# Mutating a nanobody against FES/FPS

The target is the proto-oncogene tyrosine-protein kinase FES/FPS.

Target sequence: GSSGSSGEVQKPLHEQLWYHGAIPRAEVAELLVHSGDFLVRESQGKQEYVLSVLWDGLPRHFIIQSLDNLYRLEGEGFPSIPLLIDHLLSTQQPLTKKSGVVLHRAVPSGPSSG

Starting nanobody, numbered sequentially along its chain: QVQLQESGGGLVQAGGSLRLSCAASGSIASMNMLGWYRQAPGKLRELVAAIFRDGSLYYADSVKGRFTISRDNAKNTVYLQMNSLKAEDTAVYYCNALGYENYRPNPYWGQGTQVTVSS

Modelled complex:
């Protein structure tokens, strides 16, 4: 089989390649390099999740709304953040109509590749 | 490259059933998400059902209890069993697979199959 296939691996939020946990906002700016680079992080102290995306040369930070057991930005709510992100990646829909921001590349969590 | 091809659509009376199939030209076993979307005229494409890599499932509220998504990795095929069909289910149904290449998401889409539910 192909390398990287685990077959049985569960993909909860903390195991997503784009989930970075509670990293500082200043560190996010160093990680986002190309337009559409994104990651999800946890805001300190409020258990709010933030989708951070580089767009027009600036990091943009979108609080992922959590209400009635659904997660959303502007549109349809989903039962999990991974599904919300996968939906946005599959459809290439803008995160919000006003911003026009679109997700292009997941920034992997963890050490630099060797 | 994975190419996806849907089949099984058609005209059916309300209360009837259809089984959609989506054949893939390559492996679907490692995809992050496999799903079915639908699009009615004048509406945005709507996620109907999905299978995540960990085997967990999602169904839109409008289809829970009536639709079942499944897959057969040996045949590289995803299925949508649609029971108790309603006129509101009329739409083009699209197969979708989402994978990653070098951390870049790579969505794959079929061309769609029409499902029409008559009263």
């Amino acid at each position: 089989g192909s390398s990287g296939s685990s077959g049985e691996v569960q993909k909860p939020l903390h195991e997503q390649l784009w989930y970075h946990g509670a990293i500082p906002r200043a560190e996010v700016a160093e990680l986002l390099v190309h337009s559409g680079d994104f990651l999800v992080r946890e805001s300190q102290g409020k258990q709010e999740y933030v989708l951070s995306v580089l767009w027009d040369g600036l990091p943009r930070h979108f609080i992922i709304q959590s209400l009635d057991n659904l997660y959303r930005l502007e549109g349809e709510g989903f039962p999990s953040i991974p599904l919300l992100i996968d939906h946005l990646l599959s459809t290439q829909q803008p995160l919000t109509k006003k911003s026009g921001v679109v997700l292009h590349r997941a920034v992997p969590s963890g050490p630099s590749s060797g | 490259q994975v190419q996806l091809q849907e089949s099984g659509g058609g005209l059916v009376q309300a209360g009837g059933s259809l089984r959609l199939s989506c054949a893939a030209s390559g492996s679907i076993a490692s995809m992050n998400m496999l799903g079915w979307y639908r699009q009615a005229p004048g509406k945005l494409r709507e996620l109907v059902a999905a299978i995540f890599r960990d085997g967990s499932l999602y169904y839109a509220d409008s289809v829970k209890g009536r639709f079942t998504i499944s897959r057969d990795n040996a045949k590289n095929t995803v299925y949508l069993q649609m029971n108790s069909l309603k006129a509101e289910d009329t739409a083009v149904y699209y197969c979708n697979a989402l994978g990653y290449e070098n951390y870049r998401p790579n969505p794959y889409w079929g061309q769609g199959t029409q499902v029409t539910v008559s009263s």

All structures and effects here come from computational prediction, not measurement.

## 1. Y103I

The binder's CDR3 Tyr103 rests against target Leu17 and Pro108 and shares a backbone hydrogen bond with Ala106. Is the binder improved by Y103I?

Prediction: It appears not; binding worsens greatly, and no reliable pose emerges. Isoleucine may be a poor substitute for the broad ring.

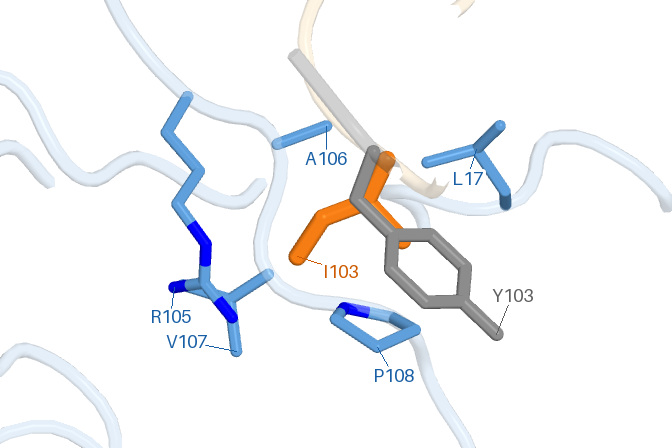
Y103I (old side chain gray, new orange) with target Leu17, Ala106 and Pro108 (blue). The close-ups each come from a single predicted structure, whose polar contacts are dashed; only those that persist from model to model count as bonds in the text.

## 2. Y58R + R104Y

The binder's CDR2 Tyr58 lies against target Pro79 and Leu83, while its CDR3 Arg104 grazes target His104 and Arg105. Would Y58R + R104Y hurt binding?

Prediction: Yes, it is predicted to hurt badly, leaving the binder's placement uncertain. Arginine may suit the nonpolar patch poorly, but either mutation could be responsible.

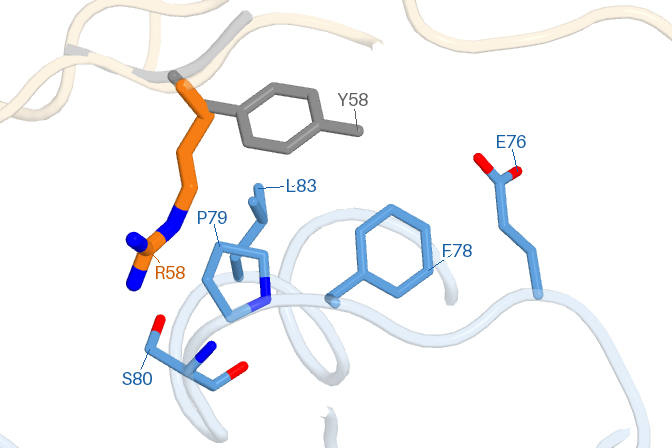
Y58R with target Phe78, Pro79 and Leu83.

## 3. Y100F

CDR3 Tyr100 only brushes target Trp18, Asp86, Leu89 and Ala106. Does Y100F tighten or loosen the modelled complex?

Prediction: It loosens the complex severely, with no dependable pose. Such faint contacts do not explain the cost of removing a hydroxyl.

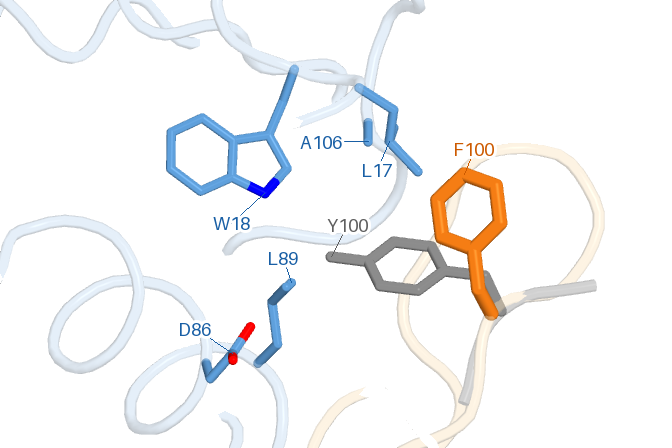
Y100F with target Trp18, Asp86, Leu89 and Ala106.

## 4. P105A

CDR3 Pro105 sits against target Leu89 and His104. Is it true that P105A would leave binding unaffected?

Prediction: No, binding would rise sharply, and this mutant becomes the current lead. Ala105 keeps the Leu89 contact and gains a backbone hydrogen bond with target His104, plausibly because alanine has the amide hydrogen that proline lacks. Binder Asn32 also gains a hydrogen bond to target Asp86.

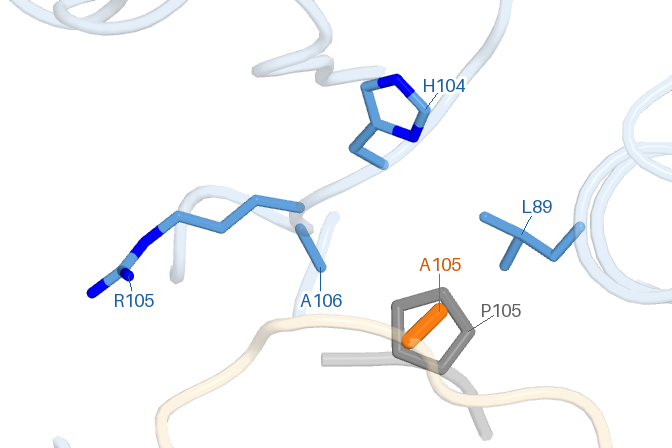
P105A with target Leu89 and His104.

## 5. N32R + L57T

CDR1 Asn32 hydrogen-bonds to target Asp86, and CDR2 Leu57 skims target Val9. Is the current lead improved by N32R + L57T?

Prediction: It appears so, and both mutations join P105A in the current lead. Arg32 lies against target Asp86, forms a salt bridge with it and hydrogen-bonds to Gln16. Thr57 only grazes target Gly7, Glu8 and Val9. The charge pair is a plausible cause, though the mutations are not separated.

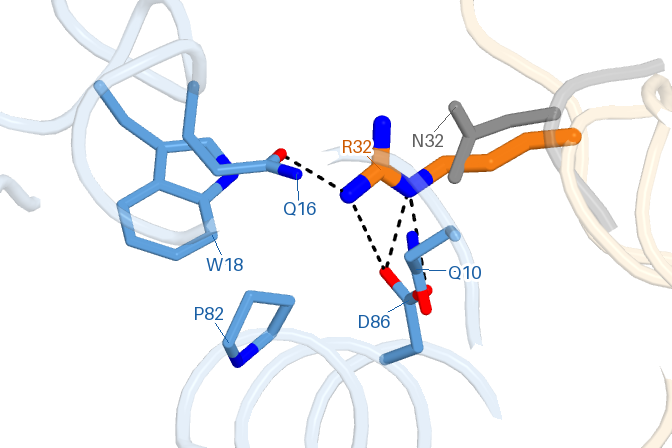
N32R with target Gln16 and Asp86.

## 6. Y103I

Binder Tyr103 now presses on target Leu17, Ala106 and Pro108, retaining its backbone bond. Would Y103I hurt binding in this setting?

Prediction: Yes, it should hurt greatly. The binder shifts, and Ile103 finds no lasting contact, suggesting that the ring anchors CDR3.

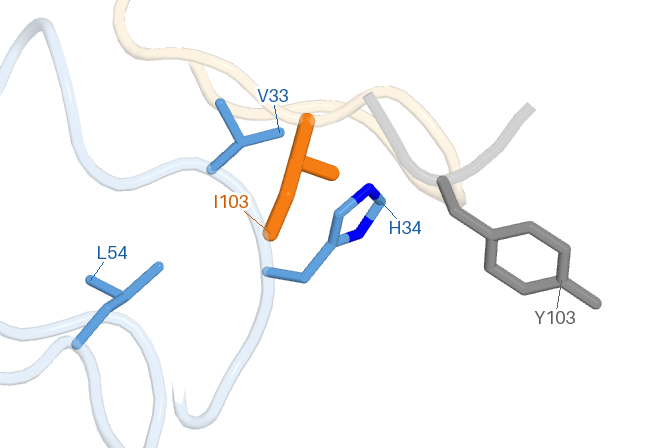
Y103I with target Val33, His34 and Leu54.

## 7. F52Y

CDR2 Phe52 contacts target Gln10 and Leu83. In the model, does F52Y tighten or loosen the complex?

Prediction: It loosens it drastically, and no clear pose remains. The added hydroxyl may be crowded, or costly to bury beside Leu83.

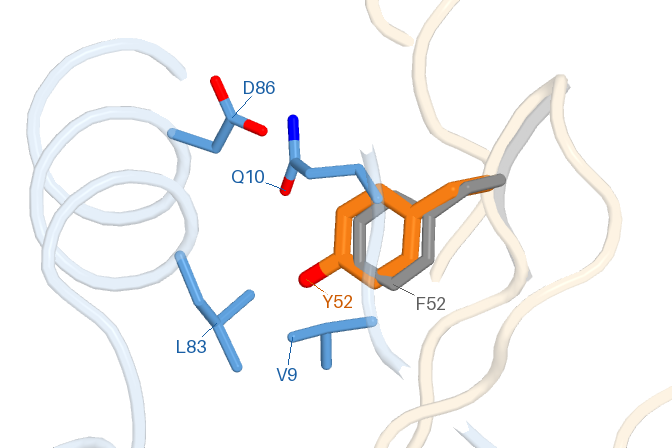
F52Y with target Gln10 and Leu83.

## 8. R32G

Binder Arg32 pairs with target Asp86 and hydrogen-bonds to Gln16. Would R32G leave binding unaffected?

Prediction: No, binding would drop. Gly32 loses both partners and merely brushes target Val9, while binder Tyr100 trades target Ala106 for Leu89. This single mutation suggests that arginine's polar contacts matter, though glycine may also make the loop floppier.

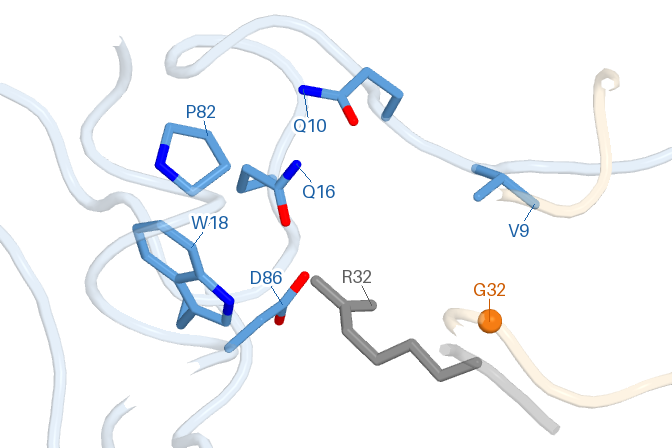
R32G with target Val9, Gln16 and Asp86.

## 9. Y100L + R104Y

Binder Tyr100 rests on target Ala106, and binder Arg104 skims target His104 and Arg105. Does Y100L + R104Y improve the current lead?

Prediction: It appears not; little changes, and neither mutation is kept. Leu100 grazes target Leu17, while Tyr104 settles against target Arg105. Both may be tolerated, or their effects may cancel, so the earlier loss with Y100F remains unexplained.

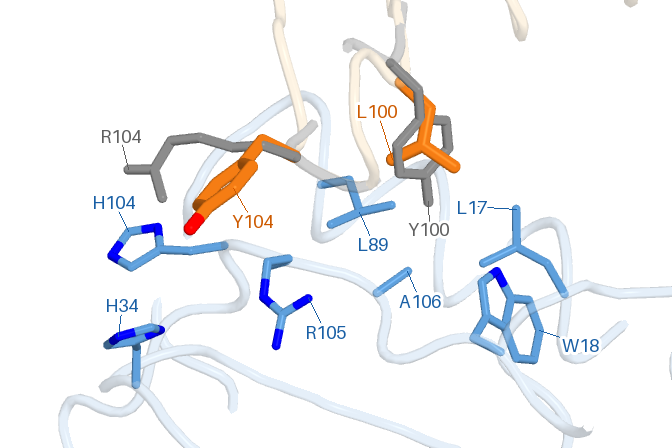
Y100L + R104Y with target Leu17, Arg105 and Ala106.

## 10. A105T

Binder Ala105 touches target Leu89 and bonds to the backbone of His104. Would A105T hurt the binder's grip?

Prediction: Yes, a large loss is expected. Thr105 still meets Leu89, but the hydrogen bond disappears. Its branched side chain probably disturbs the alignment of the backbones.

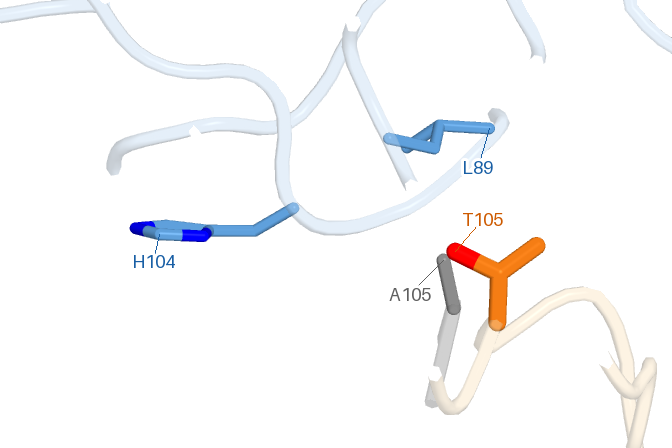
A105T with target Leu89 and His104.

## 11. R32S + Y103I

Binder Arg32 engages target Gln16 and Asp86, while binder Tyr103 covers target Leu17, Ala106 and Pro108. Does R32S + Y103I tighten or loosen the computed complex?

Prediction: It loosens it greatly, leaving no trustworthy pose. Y103I is very damaging alone, so serine's share is unknown.

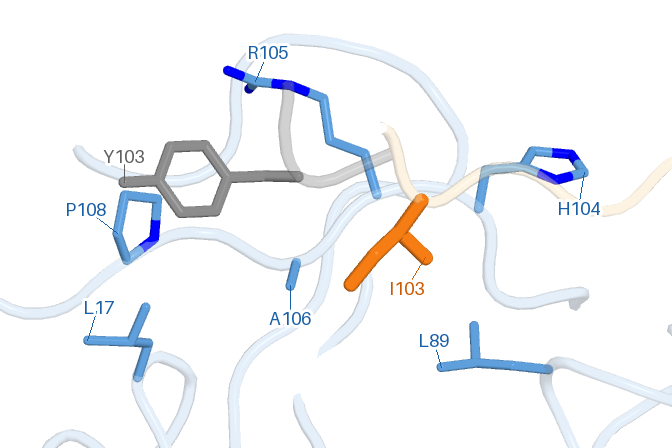
Y103I with target Leu17, Ala106 and Pro108.

## 12. R32K + Y58V

Binder Arg32 reaches target Gln16 and Asp86, and binder Tyr58 spans target Pro79 and Leu83. Is it true that R32K + Y58V would leave binding unaffected?

Prediction: No, binding would drop steeply. Lys32 keeps the salt bridge but loses Gln16, and the shorter Val58 keeps Leu83 but loses Pro79. Either loss may matter; preserving the charge pair is apparently not enough.

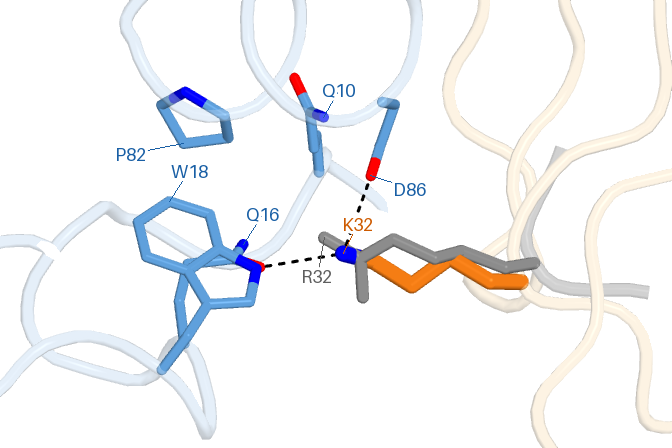
R32K with target Gln16 and Asp86.

## 13. D54F + Y58R

In CDR2, Asp54 lightly touches target Gln10, and Tyr58 covers target Pro79 and Leu83. Is the binder improved by D54F + Y58R?

Prediction: It appears not; binding worsens greatly, and the pose is uncertain. Both mutants containing Y58R fare badly, which casts suspicion on it without isolating it.

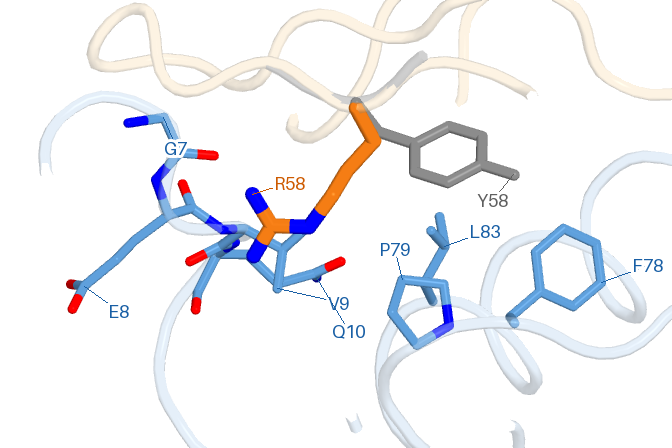
Y58R with target Phe78, Pro79 and Leu83.

## 14. R104S

Binder Arg104 makes only glancing contact with target His104 and Arg105. Would R104S hurt binding?

Prediction: No, it likely has no real effect, and the current lead stands. Ser104 brushes the same residues, so the long, charged side chain seems dispensable.

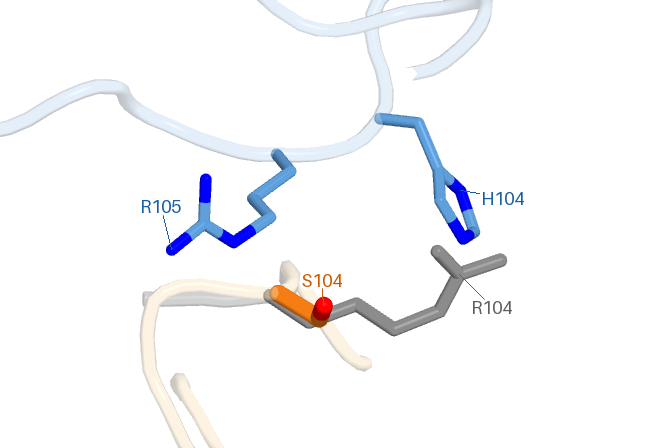
R104S with target His104 and Arg105.

## 15. P107Q

CDR3 Pro107 sits against Ser90 on a target helix. Does P107Q tighten or loosen the modelled complex?

Prediction: It loosens it severely, and the binder cannot be placed reliably. Proline's compact ring may both fit this spot and hold the loop in shape.

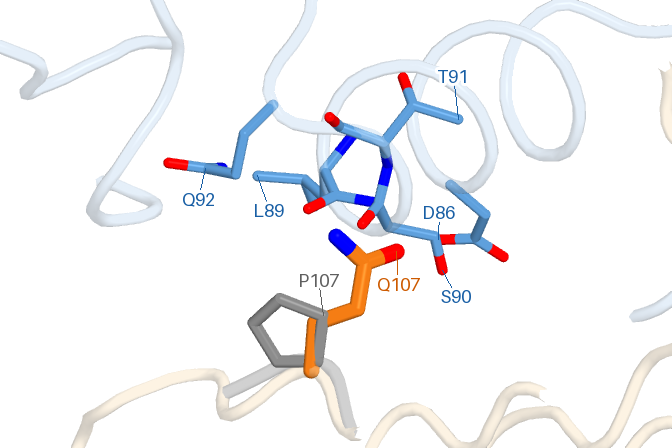
P107Q with target Leu89, Ser90 and Thr91.

## 16. R32F + Y103L

Binder Arg32 bonds with target Gln16 and Asp86; binder Tyr103 meets target Leu17, Ala106 and Pro108. Would R32F + Y103L leave binding unaffected?

Prediction: No, binding would fall sharply, with no convincing pose. Phenylalanine cannot form a salt bridge and leucine lacks a flat ring; either could explain the loss.

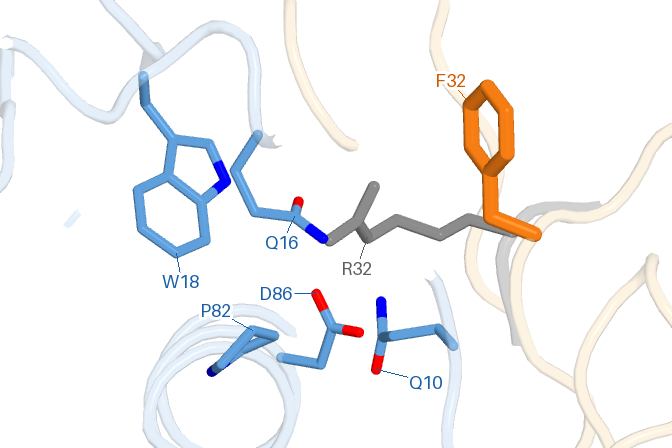
R32F with target Gln16 and Asp86.

## 17. R104T

Binder Arg104 just reaches target His104 and Arg105. Is the current lead improved by R104T?

Prediction: It appears not; binding stays about the same, and arginine is retained. Thr104 skims the same pair, again suggesting that this side chain contributes little.

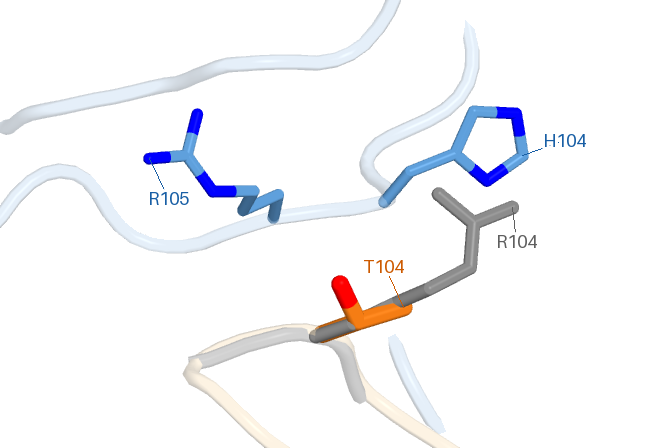
R104T with target His104 and Arg105.

## 18. L98T

CDR3 Leu98 nestles against Asp86 and Leu89 on the target helix. Would L98T hurt binding?

Prediction: Yes, it is predicted to hurt badly. Thr98 hydrogen-bonds to target Ser90, but binder Asn96 loses its own bond there, and binder Arg32 no longer lies snugly against Asp86. The new polar contact probably cannot repay the lost nonpolar packing.

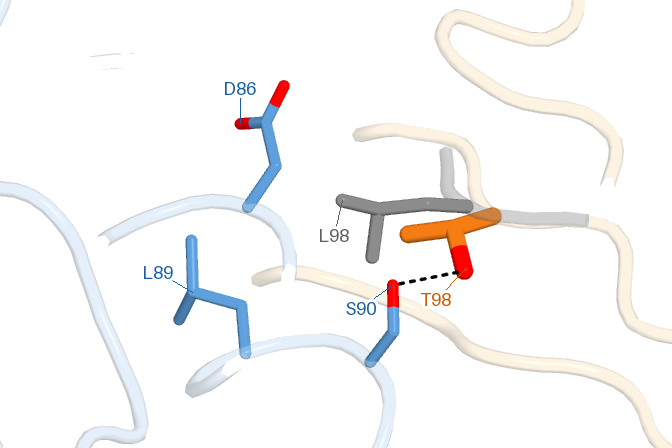
L98T with target Asp86, Leu89 and Ser90.

## What this target wants from a binder

The best design is mutant 5, carrying N32R + L57T + P105A, and it is predicted to bind far better than the starting nanobody.

Final sequence: QVQLQESGGGLVQAGGSLRLSCAASGSIASMRMLGWYRQAPGKLRELVAAIFRDGSTYYADSVKGRFTISRDNAKNTVYLQMNSLKAEDTAVYYCNALGYENYRANPYWGQGTQVTVSS

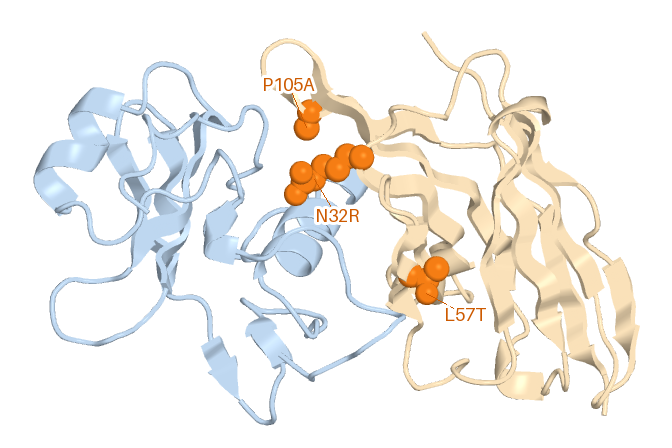
The final complex, with the target pale blue, the binder pale orange and the mutated side chains as orange spheres.

The predictions favor a binder that covers the target's helical stretch from Leu83 to Thr91 and pairs with its loop backbone at His104 and Ala106. On the helix, they prefer nonpolar binder residues (Phe52, Leu98 and Pro107), with Arg32 supplying a long, positive side chain that reaches target Asp86 and Gln16. Binder Tyr37, Asn96 and Trp109 add hydrogen bonds there but are untested. Along the loop, they favor aromatic Tyr103 and small Ala105, with its available backbone amide. Binder Tyr58 also seems worth keeping, although it is only changed alongside other residues.

The predictions disfavor isoleucine at binder position 103, proline or threonine at 105, glycine at 32, and the more polar replacements tried at 52, 98 and 107. Position 100 gives mixed evidence, while 104 accepts serine or threonine with little predicted change.